# A nanobody on the strand edge of a YCII-related protein

The surface covered by this nanobody comprised an exposed strand edge, the helices beside it and an acidic loop. It belonged to a YCII-related domain-containing protein from Actinomycetes.

Target sequence: MALFAVTYRYEAEQTAEREANKPAHRAWLQARVADGEILTVGPFLDGSGALLLVESDDDESARALVSRDPHCVEGMVSEVVVRPWTPVFGLLAEGH

Starting nanobody: QLQLVETGGGLVKPGGSLRLSCVVSGFDVRFNAMAWVRQAPGKELEWVSSIADFGKTIYYEDSVKGRFTISTDNAKNTLYLQMSSLKPEDTAVYYCARLLKISGEYVISHWGQGTQVTVSS

The predicted pose of the binder on its target:
Amino acid sequence: MALFAVTYRYEAEQTAEREANKPAHRAWLQARVADGEILTVGPFLDGSGALLLVESDDDESARALVSRDPHCVEGMVSEVVVRPWTPVFGLLAEGH
Amino acid sequence: QLQLVETGGGLVKPGGSLRLSCVVSGFDVRFNAMAWVRQAPGKELEWVSSIADFGKTIYYEDSVKGRFTISTDNAKNTLYLQMSSLKPEDTAVYYCARLLKISGEYVISHWGQGTQVTVSS
Repeated sequence: MALFAVTYRYEAEQTAEREANKPAHRAWLQARVADGEILTVGPFLDGSGALLLVESDDDESARALVSRDPHCVEGMVSEVVVRPWTPVFGLLAEGH
Repeated sequence: QLQLVETGGGLVKPGGSLRLSCVVSGFDVRFNAMAWVRQAPGKELEWVSSIADFGKTIYYEDSVKGRFTISTDNAKNTLYLQMSSLKPEDTAVYYCARLLKISGEYVISHWGQGTQVTVSS
């Protein structure tokens, strides 16, 4: 298992459509947080995207997971960036 | 439910023209990167053309540049491939595809059943 910093890019032109898709997106996110596949997730406050911390076996598995997000399925995300990541200090570094 | 339905294929003589259509439901072609891909008998899947960034970024495979034109009709939620100066080498099943951009790469998220294009005398 490894950690991945995943970012979504949002386009301003899709704000209304993304808002309409938000209930499905949030329900999916909550399920993935409950099962431990997503450690945390939140939007950038400037509205430009979102950050997800994903726990997965490898890059391919992290990509497959986030591809199932209703936001990705419905085309509300113009790009997904998946980067392997490791905590060095702080709460997530404990016990690692 | 996402669906992509290709039509417009057929038999055409070398030098002829066809327009392929892909009617999309379940998502908006305006907001999504879309592509045409093809597979000739016994060959691997080949990228033909793509359109992204609200129609602003268009790609063509070298072998089709100047002969094929990709476009959308947003009111009809439809993707098109206008093919002209067709060659026997263009014979393939043509698929309409929806793309996701992941870490700088486009990957196919959904595709249709395909439409056969045959170019022969």

All structures and outcomes were computed, so every effect on binding is a prediction rather than a measurement. Numbering runs sequentially along each chain, without an antibody scheme. Each trial made replacements in the best nanobody so far, called the reference, and they were carried forward only where stated.

## The CDR loops and their footprint

Trial 1 made D28→S in CDR1, where the aspartate had no lasting target contact. The variant came out far behind in the prediction and could not be placed reliably on the target. The contacts did not explain why.

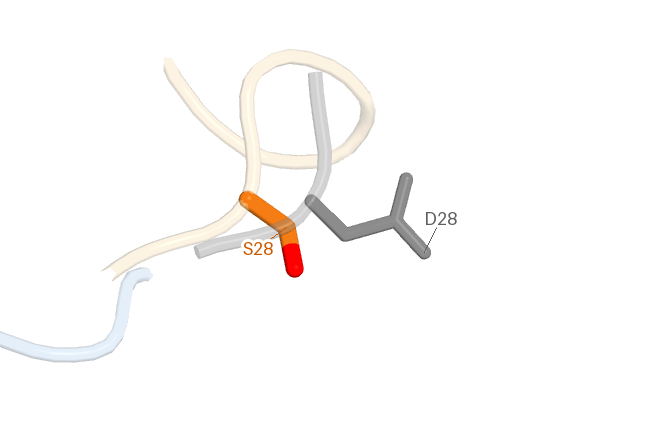
D28→S, with the old side chain gray and the new orange; target residues, blue in close-ups, are too distant to appear. The close-ups each come from a single predicted structure, whose polar contacts are dashed; only those that persist from model to model count as bonds in the text.

In trial 2, R30→K/F54→P replaced a CDR1 arginine that grazed target E17 and a CDR2 ring resting against target E11. The prediction put it level with the reference. Neither new residue kept a contact, suggesting that the ring contributed little, although added packing elsewhere may have compensated.

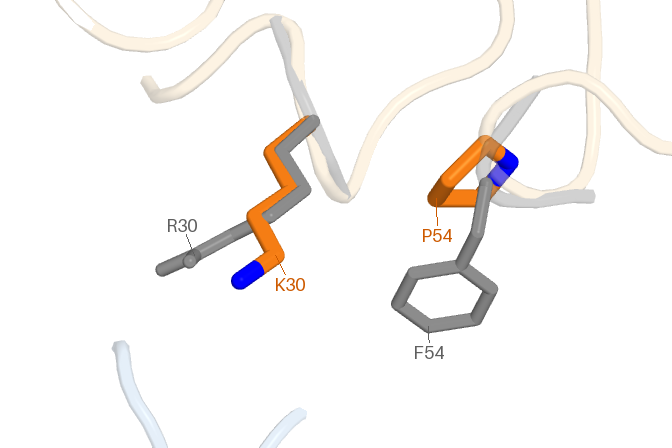
R30→K/F54→P, with the old binder laid onto the new pose and no target residue near enough to draw.

Trial 3, I102→V/G104→Y/E105→D, altered CDR3, where I102 lay against target R63, E105 brushed it, and the G104 backbone hydrogen-bonded to target E79. It fell far behind, with no dependable pose. Tyrosine may not have fitted the glycine's place, but no replacement was tested alone.

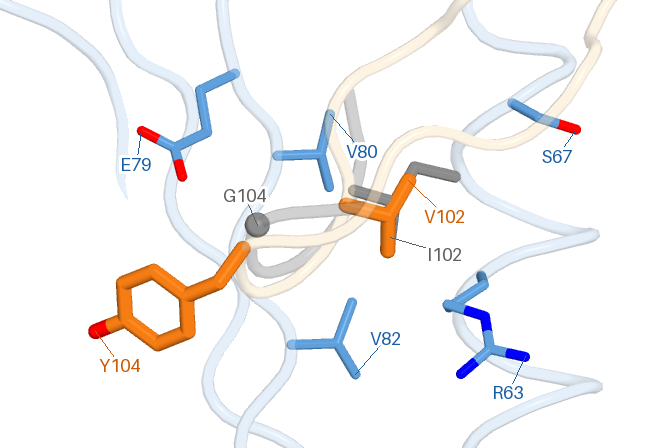
I102→V/G104→Y beside target R63, E79 and V80.

Trial 4 combined I102→Y/S103→W. Beside I102 and its contact with target R63, S103 had hydrogen-bonded to the target strand's backbone at V80 and V82. This pair came out far behind. No convincing complex formed, perhaps because two large rings crowded the strand pairing.

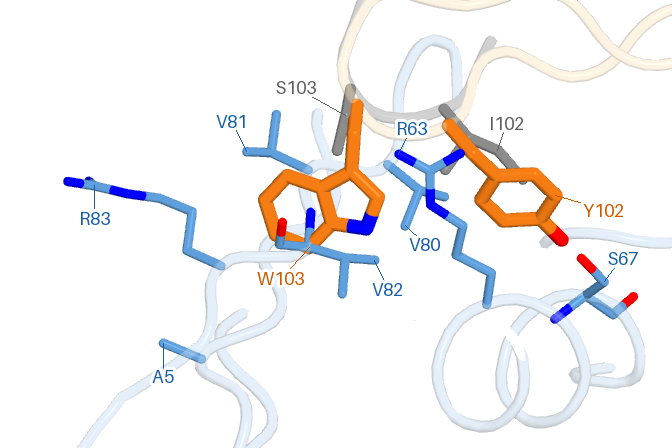
I102→Y/S103→W laid onto the reference pose, near target R63, V80 and V82.

Trial 5 tested F31→H, changing a CDR1 ring that leaned on target Q14 and E17. The variant came out behind, its placement uncertain. The smaller, more polar histidine probably covered those side chains less well.

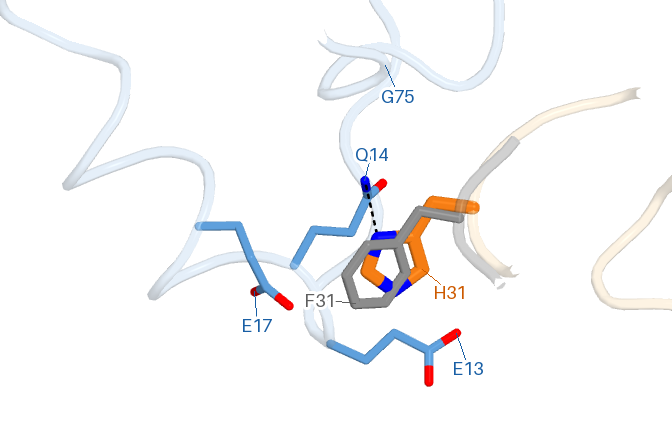
F31→H near target E13, Q14 and E17.

Trial 6, F31→E/K101→R, changed that ring and a lysine that touched target E79, paired backbones with V80 and sat near the like charge of R9. The prediction left it far behind, without a reliable pose. The acidic patch around target E17 may have repelled the glutamate.

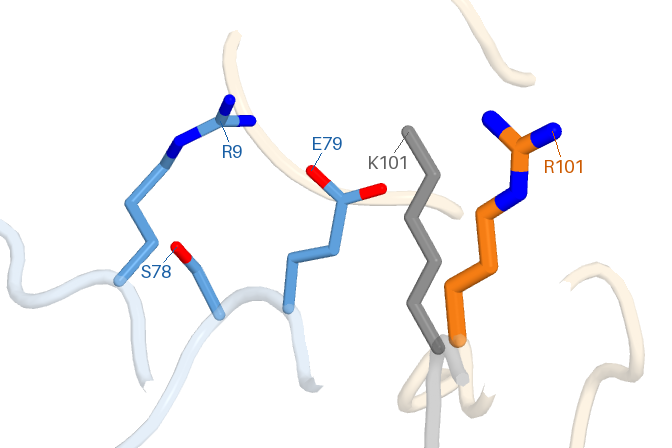
K101→R near target R9, S78 and E79.

In trial 7, R30→H/L100→Y replaced the arginine near target E17 and a CDR3 leucine nestled against target S67 and C72. It finished far behind, and its docking was doubtful. Tyrosine was possibly too bulky for the leucine's site.

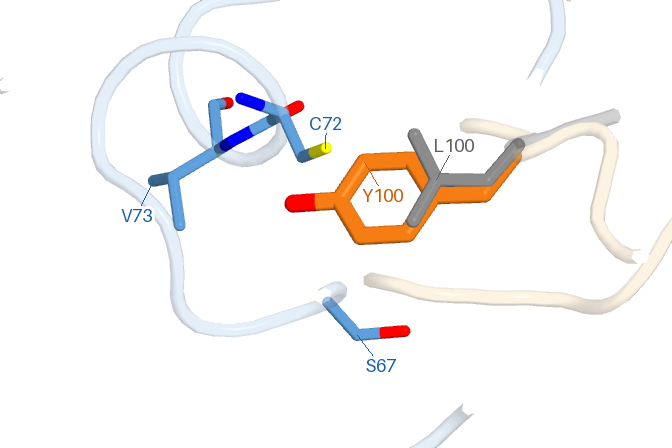
L100→Y laid onto the reference pose, beside target S67, C72 and V73.

Trial 8, R30→T/F54→Y, revisited the residues beside target E17 and E11. It came out behind, with no trustworthy placement. Both positions had tolerated change in trial 2, so the contacts offered no clear reason.

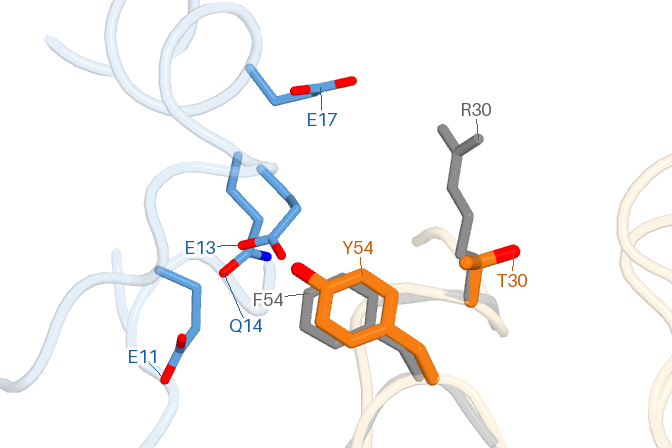
R30→T/F54→Y laid onto the reference pose, near target E11, E13 and E17.

Trial 9 made F31→V/L100→E/I102→W, at residues touching target Q14 and E17, S67 and C72, and R63, respectively. The variant landed far behind and found no settled pose. Lost aromatic packing, a buried charge or excess bulk could each have contributed.

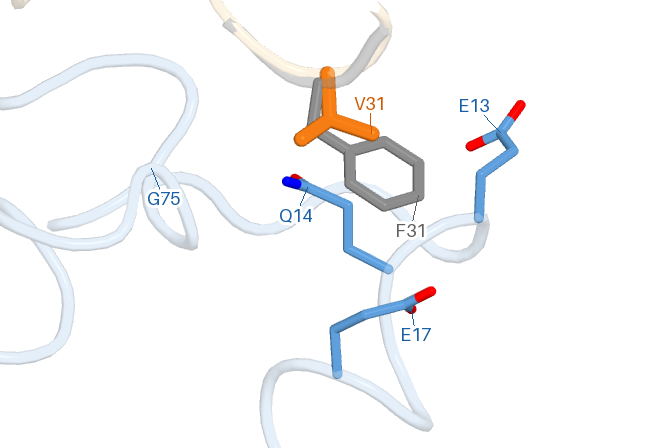
F31→V laid onto the reference pose, near target Q14 and E17.

## The strand edge and the acidic loop

Trial 10 introduced F27→Y/S103→N/S109→M. F27 had skimmed target E74, S103 had bonded to the target strand, and S109 had no regular partner. The variant came out far ahead in the prediction and became the reference. Y27 still only skimmed E74, N103 kept the strand bonds while packing against target V82, and M109 reached target S67 and C72. Binder L100 and I102 also met target V80, and binder H110 met V73, although G104 lost its bond. Broader nonpolar packing probably helped, but no single replacement could be credited.

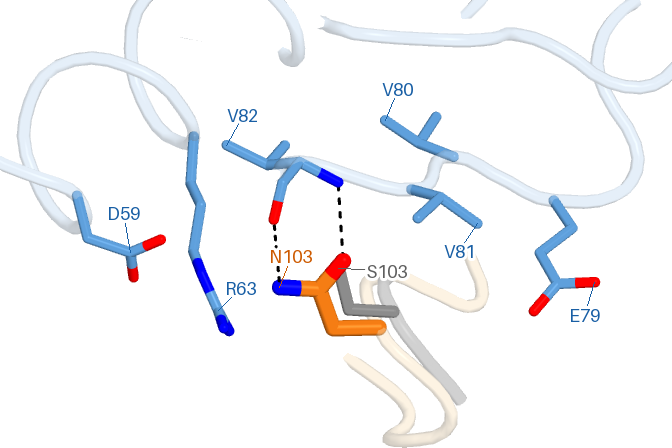
S103→N beside target V80, V81 and V82.

Trial 11 made F54→K, exchanging the ring that rested on target E11. The lysine came out ahead and was retained. It formed salt bridges with target E11 and E13, so charge pairing likely suited this loop better than aromatic packing. Meanwhile, binder N32 hydrogen-bonded to the backbone of target G75, and binder D28 now lay near the like charge of E17.

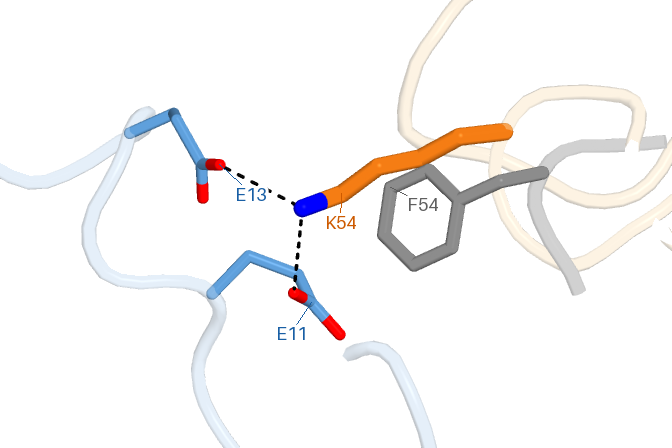
F54→K with target E11 and E13.

In trial 12, D28→T/L100→A/M109→I replaced that aspartate, the leucine on target C72 and V80, and the methionine on target S67 and C72. The prediction was about even. T28 hydrogen-bonded to target E17, whereas A100 and I109 made no persistent contacts. A polar gain may have offset lost packing.

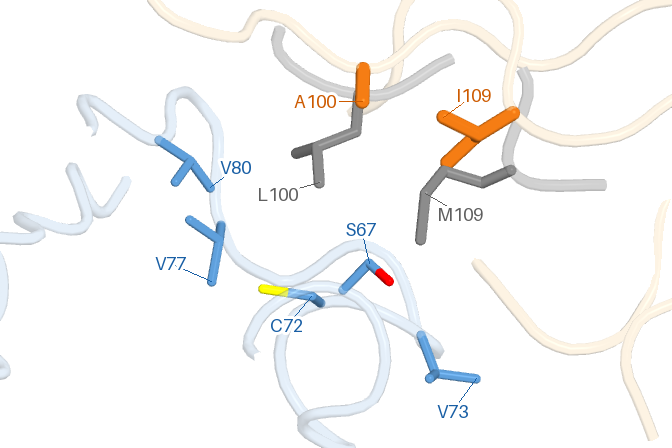
L100→A/M109→I near target S67, C72 and V80.

Trial 13, R30→Y/N103→T, changed an arginine then lacking a partner and the asparagine on target V80 and V82. It came out level. Y30 stayed unengaged, while T103 preserved the strand hydrogen bonds but lost the V82 packing. A new salt bridge from binder E105 to target R63 may have helped balance this.

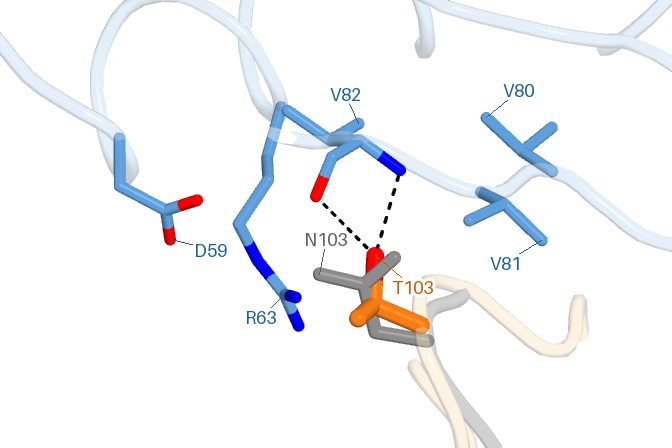
N103→T near target R63, V80 and V82.

## The helices beside CDR1 and CDR3

Trial 14 paired Y27→F/D28→T, at residues lying near target E74 and E17, respectively. The prediction placed it ahead, making it the reference. F27 made only glancing contacts, T28 hydrogen-bonded to target E17, and binder R30 gained a salt bridge with target E13. The new bonds plausibly helped; removing the negative charge alone seemed insufficient, given D28→S in trial 1.

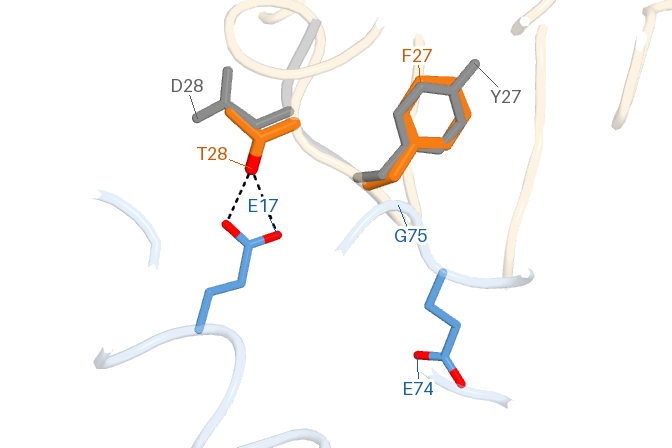
Y27→F/D28→T with target E17, E74 and G75.

Trial 15 made T28→S/D53→G/M109→S. T28 had bonded to target E17 and M109 had covered target S67, while D53 had no stable contact. The variant dropped far behind. None of the new residues engaged the target, and binder R30 and K54 lost their bridges to E13. The smaller side chains seemingly loosened two separate patches.

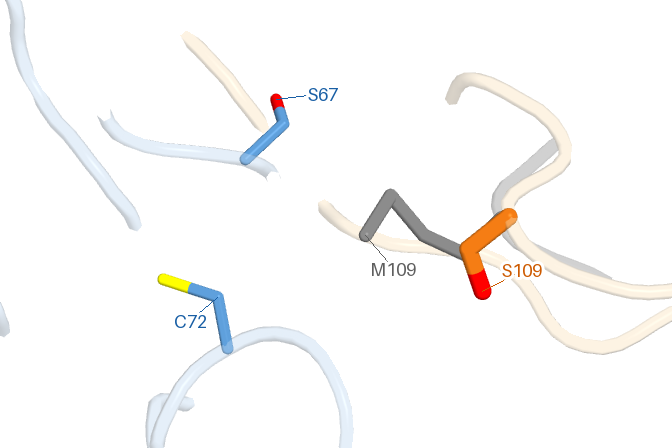
M109→S beside target S67 and C72.

In trial 16, L100→V/I102→T changed two residues that shared target V80 and also touched C72 and R63, respectively. It came out far behind. V100 merely grazed target V77 and V80, T102 kept only R63, and CDR1 lost contacts with the acidic loop. The shorter side chains probably left V80 poorly covered.

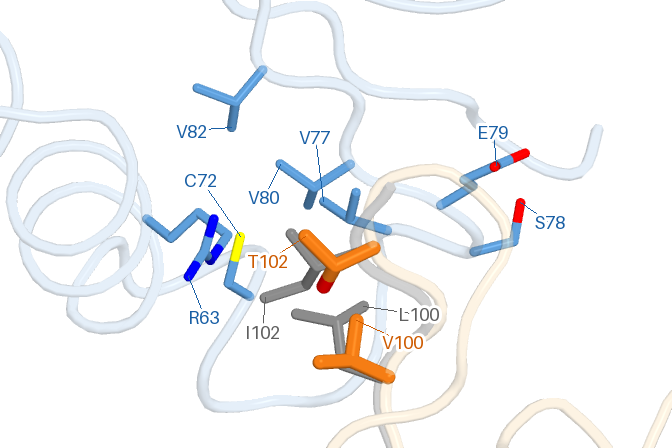
L100→V/I102→T near target R63, C72, V77 and V80.

Trial 17, F27→T/N103→I/G104→D, replaced the ring skimming target E17, E74 and G75, the strand-bonded asparagine, and a glycine brushing target E79. The prediction put it far behind, with no credible pose. Possible causes included disturbed strand pairing and an altered CDR1 shape.

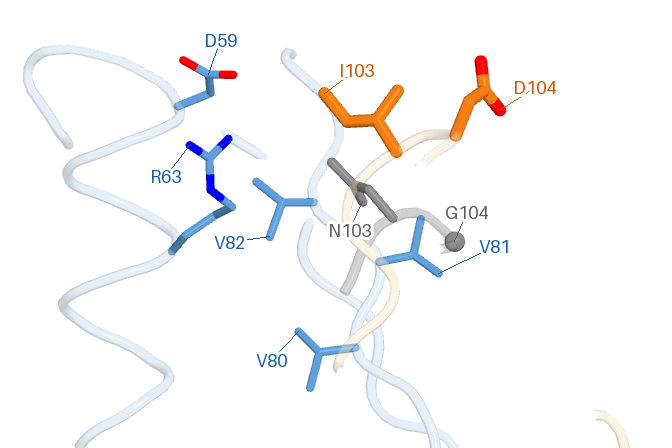
N103→I/G104→D near target D59, R63 and V82.

Trial 18 made K54→F/I102→V, at the lysine bridging target E11 and E13 and the isoleucine against target R63 and V80. This variant came out far behind. F54 only rested on E11, V102 no longer reached V80, and binder R30 lost its bridge. Losses of both charge pairing and packing likely mattered.

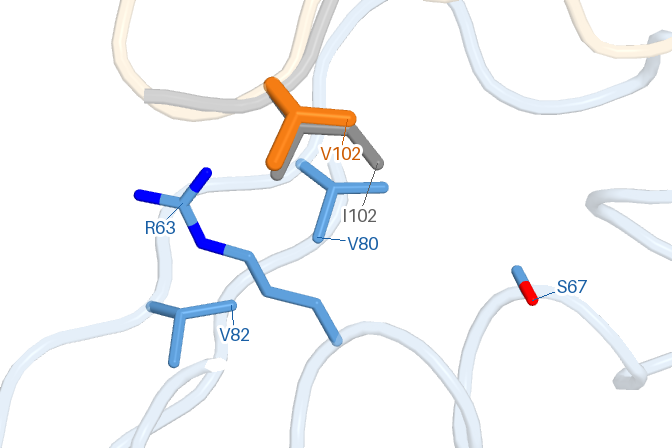
I102→V near target R63, S67 and V80.

## The whole interface

The best design in the series was that of trial 14, far ahead of the start in the prediction and confidently modelled. It carried D28→T/F54→K/S103→N/S109→M, with position 27 back to phenylalanine.

Final nanobody: QLQLVETGGGLVKPGGSLRLSCVVSGFTVRFNAMAWVRQAPGKELEWVSSIADKGKTIYYEDSVKGRFTISTDNAKNTLYLQMSSLKPEDTAVYYCARLLKINGEYVIMHWGQGTQVTVSS

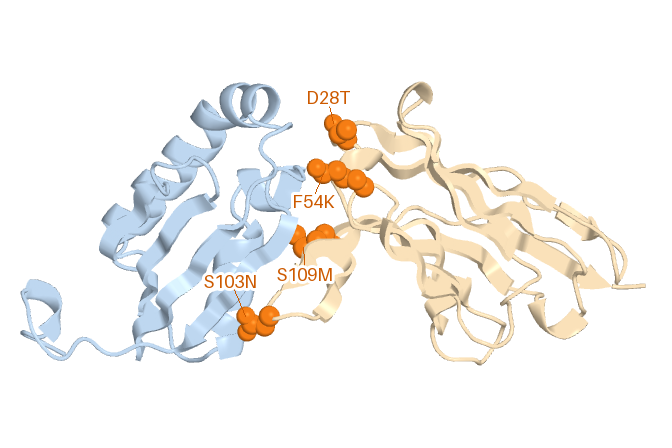
The final complex, with the target pale blue, the binder pale orange and side chains differing from the start as orange spheres.

The predictions favored a CDR3 that paired its backbone with target V80 through positions 101 and 103, with a modest polar residue such as asparagine at 103. Around this pairing they favored nonpolar L100, I102 and M109 over target R63, S67, C72 and V80. Binder R98, never varied, bonded to the backbone of target C72 and V73. At the acidic patch, the preferred binder offered positive K54 and R30 to target E11 and E13, a hydrogen-bonding T28 to E17, and the ring of F31 for packing.

The predictions disfavored serine at binder position 28 and histidine at 31. On the less certain evidence of combined replacements, they also disfavored large rings at 100 and 102 through 104, shorter side chains at 102, and acidic residues at 31, 100 or 104.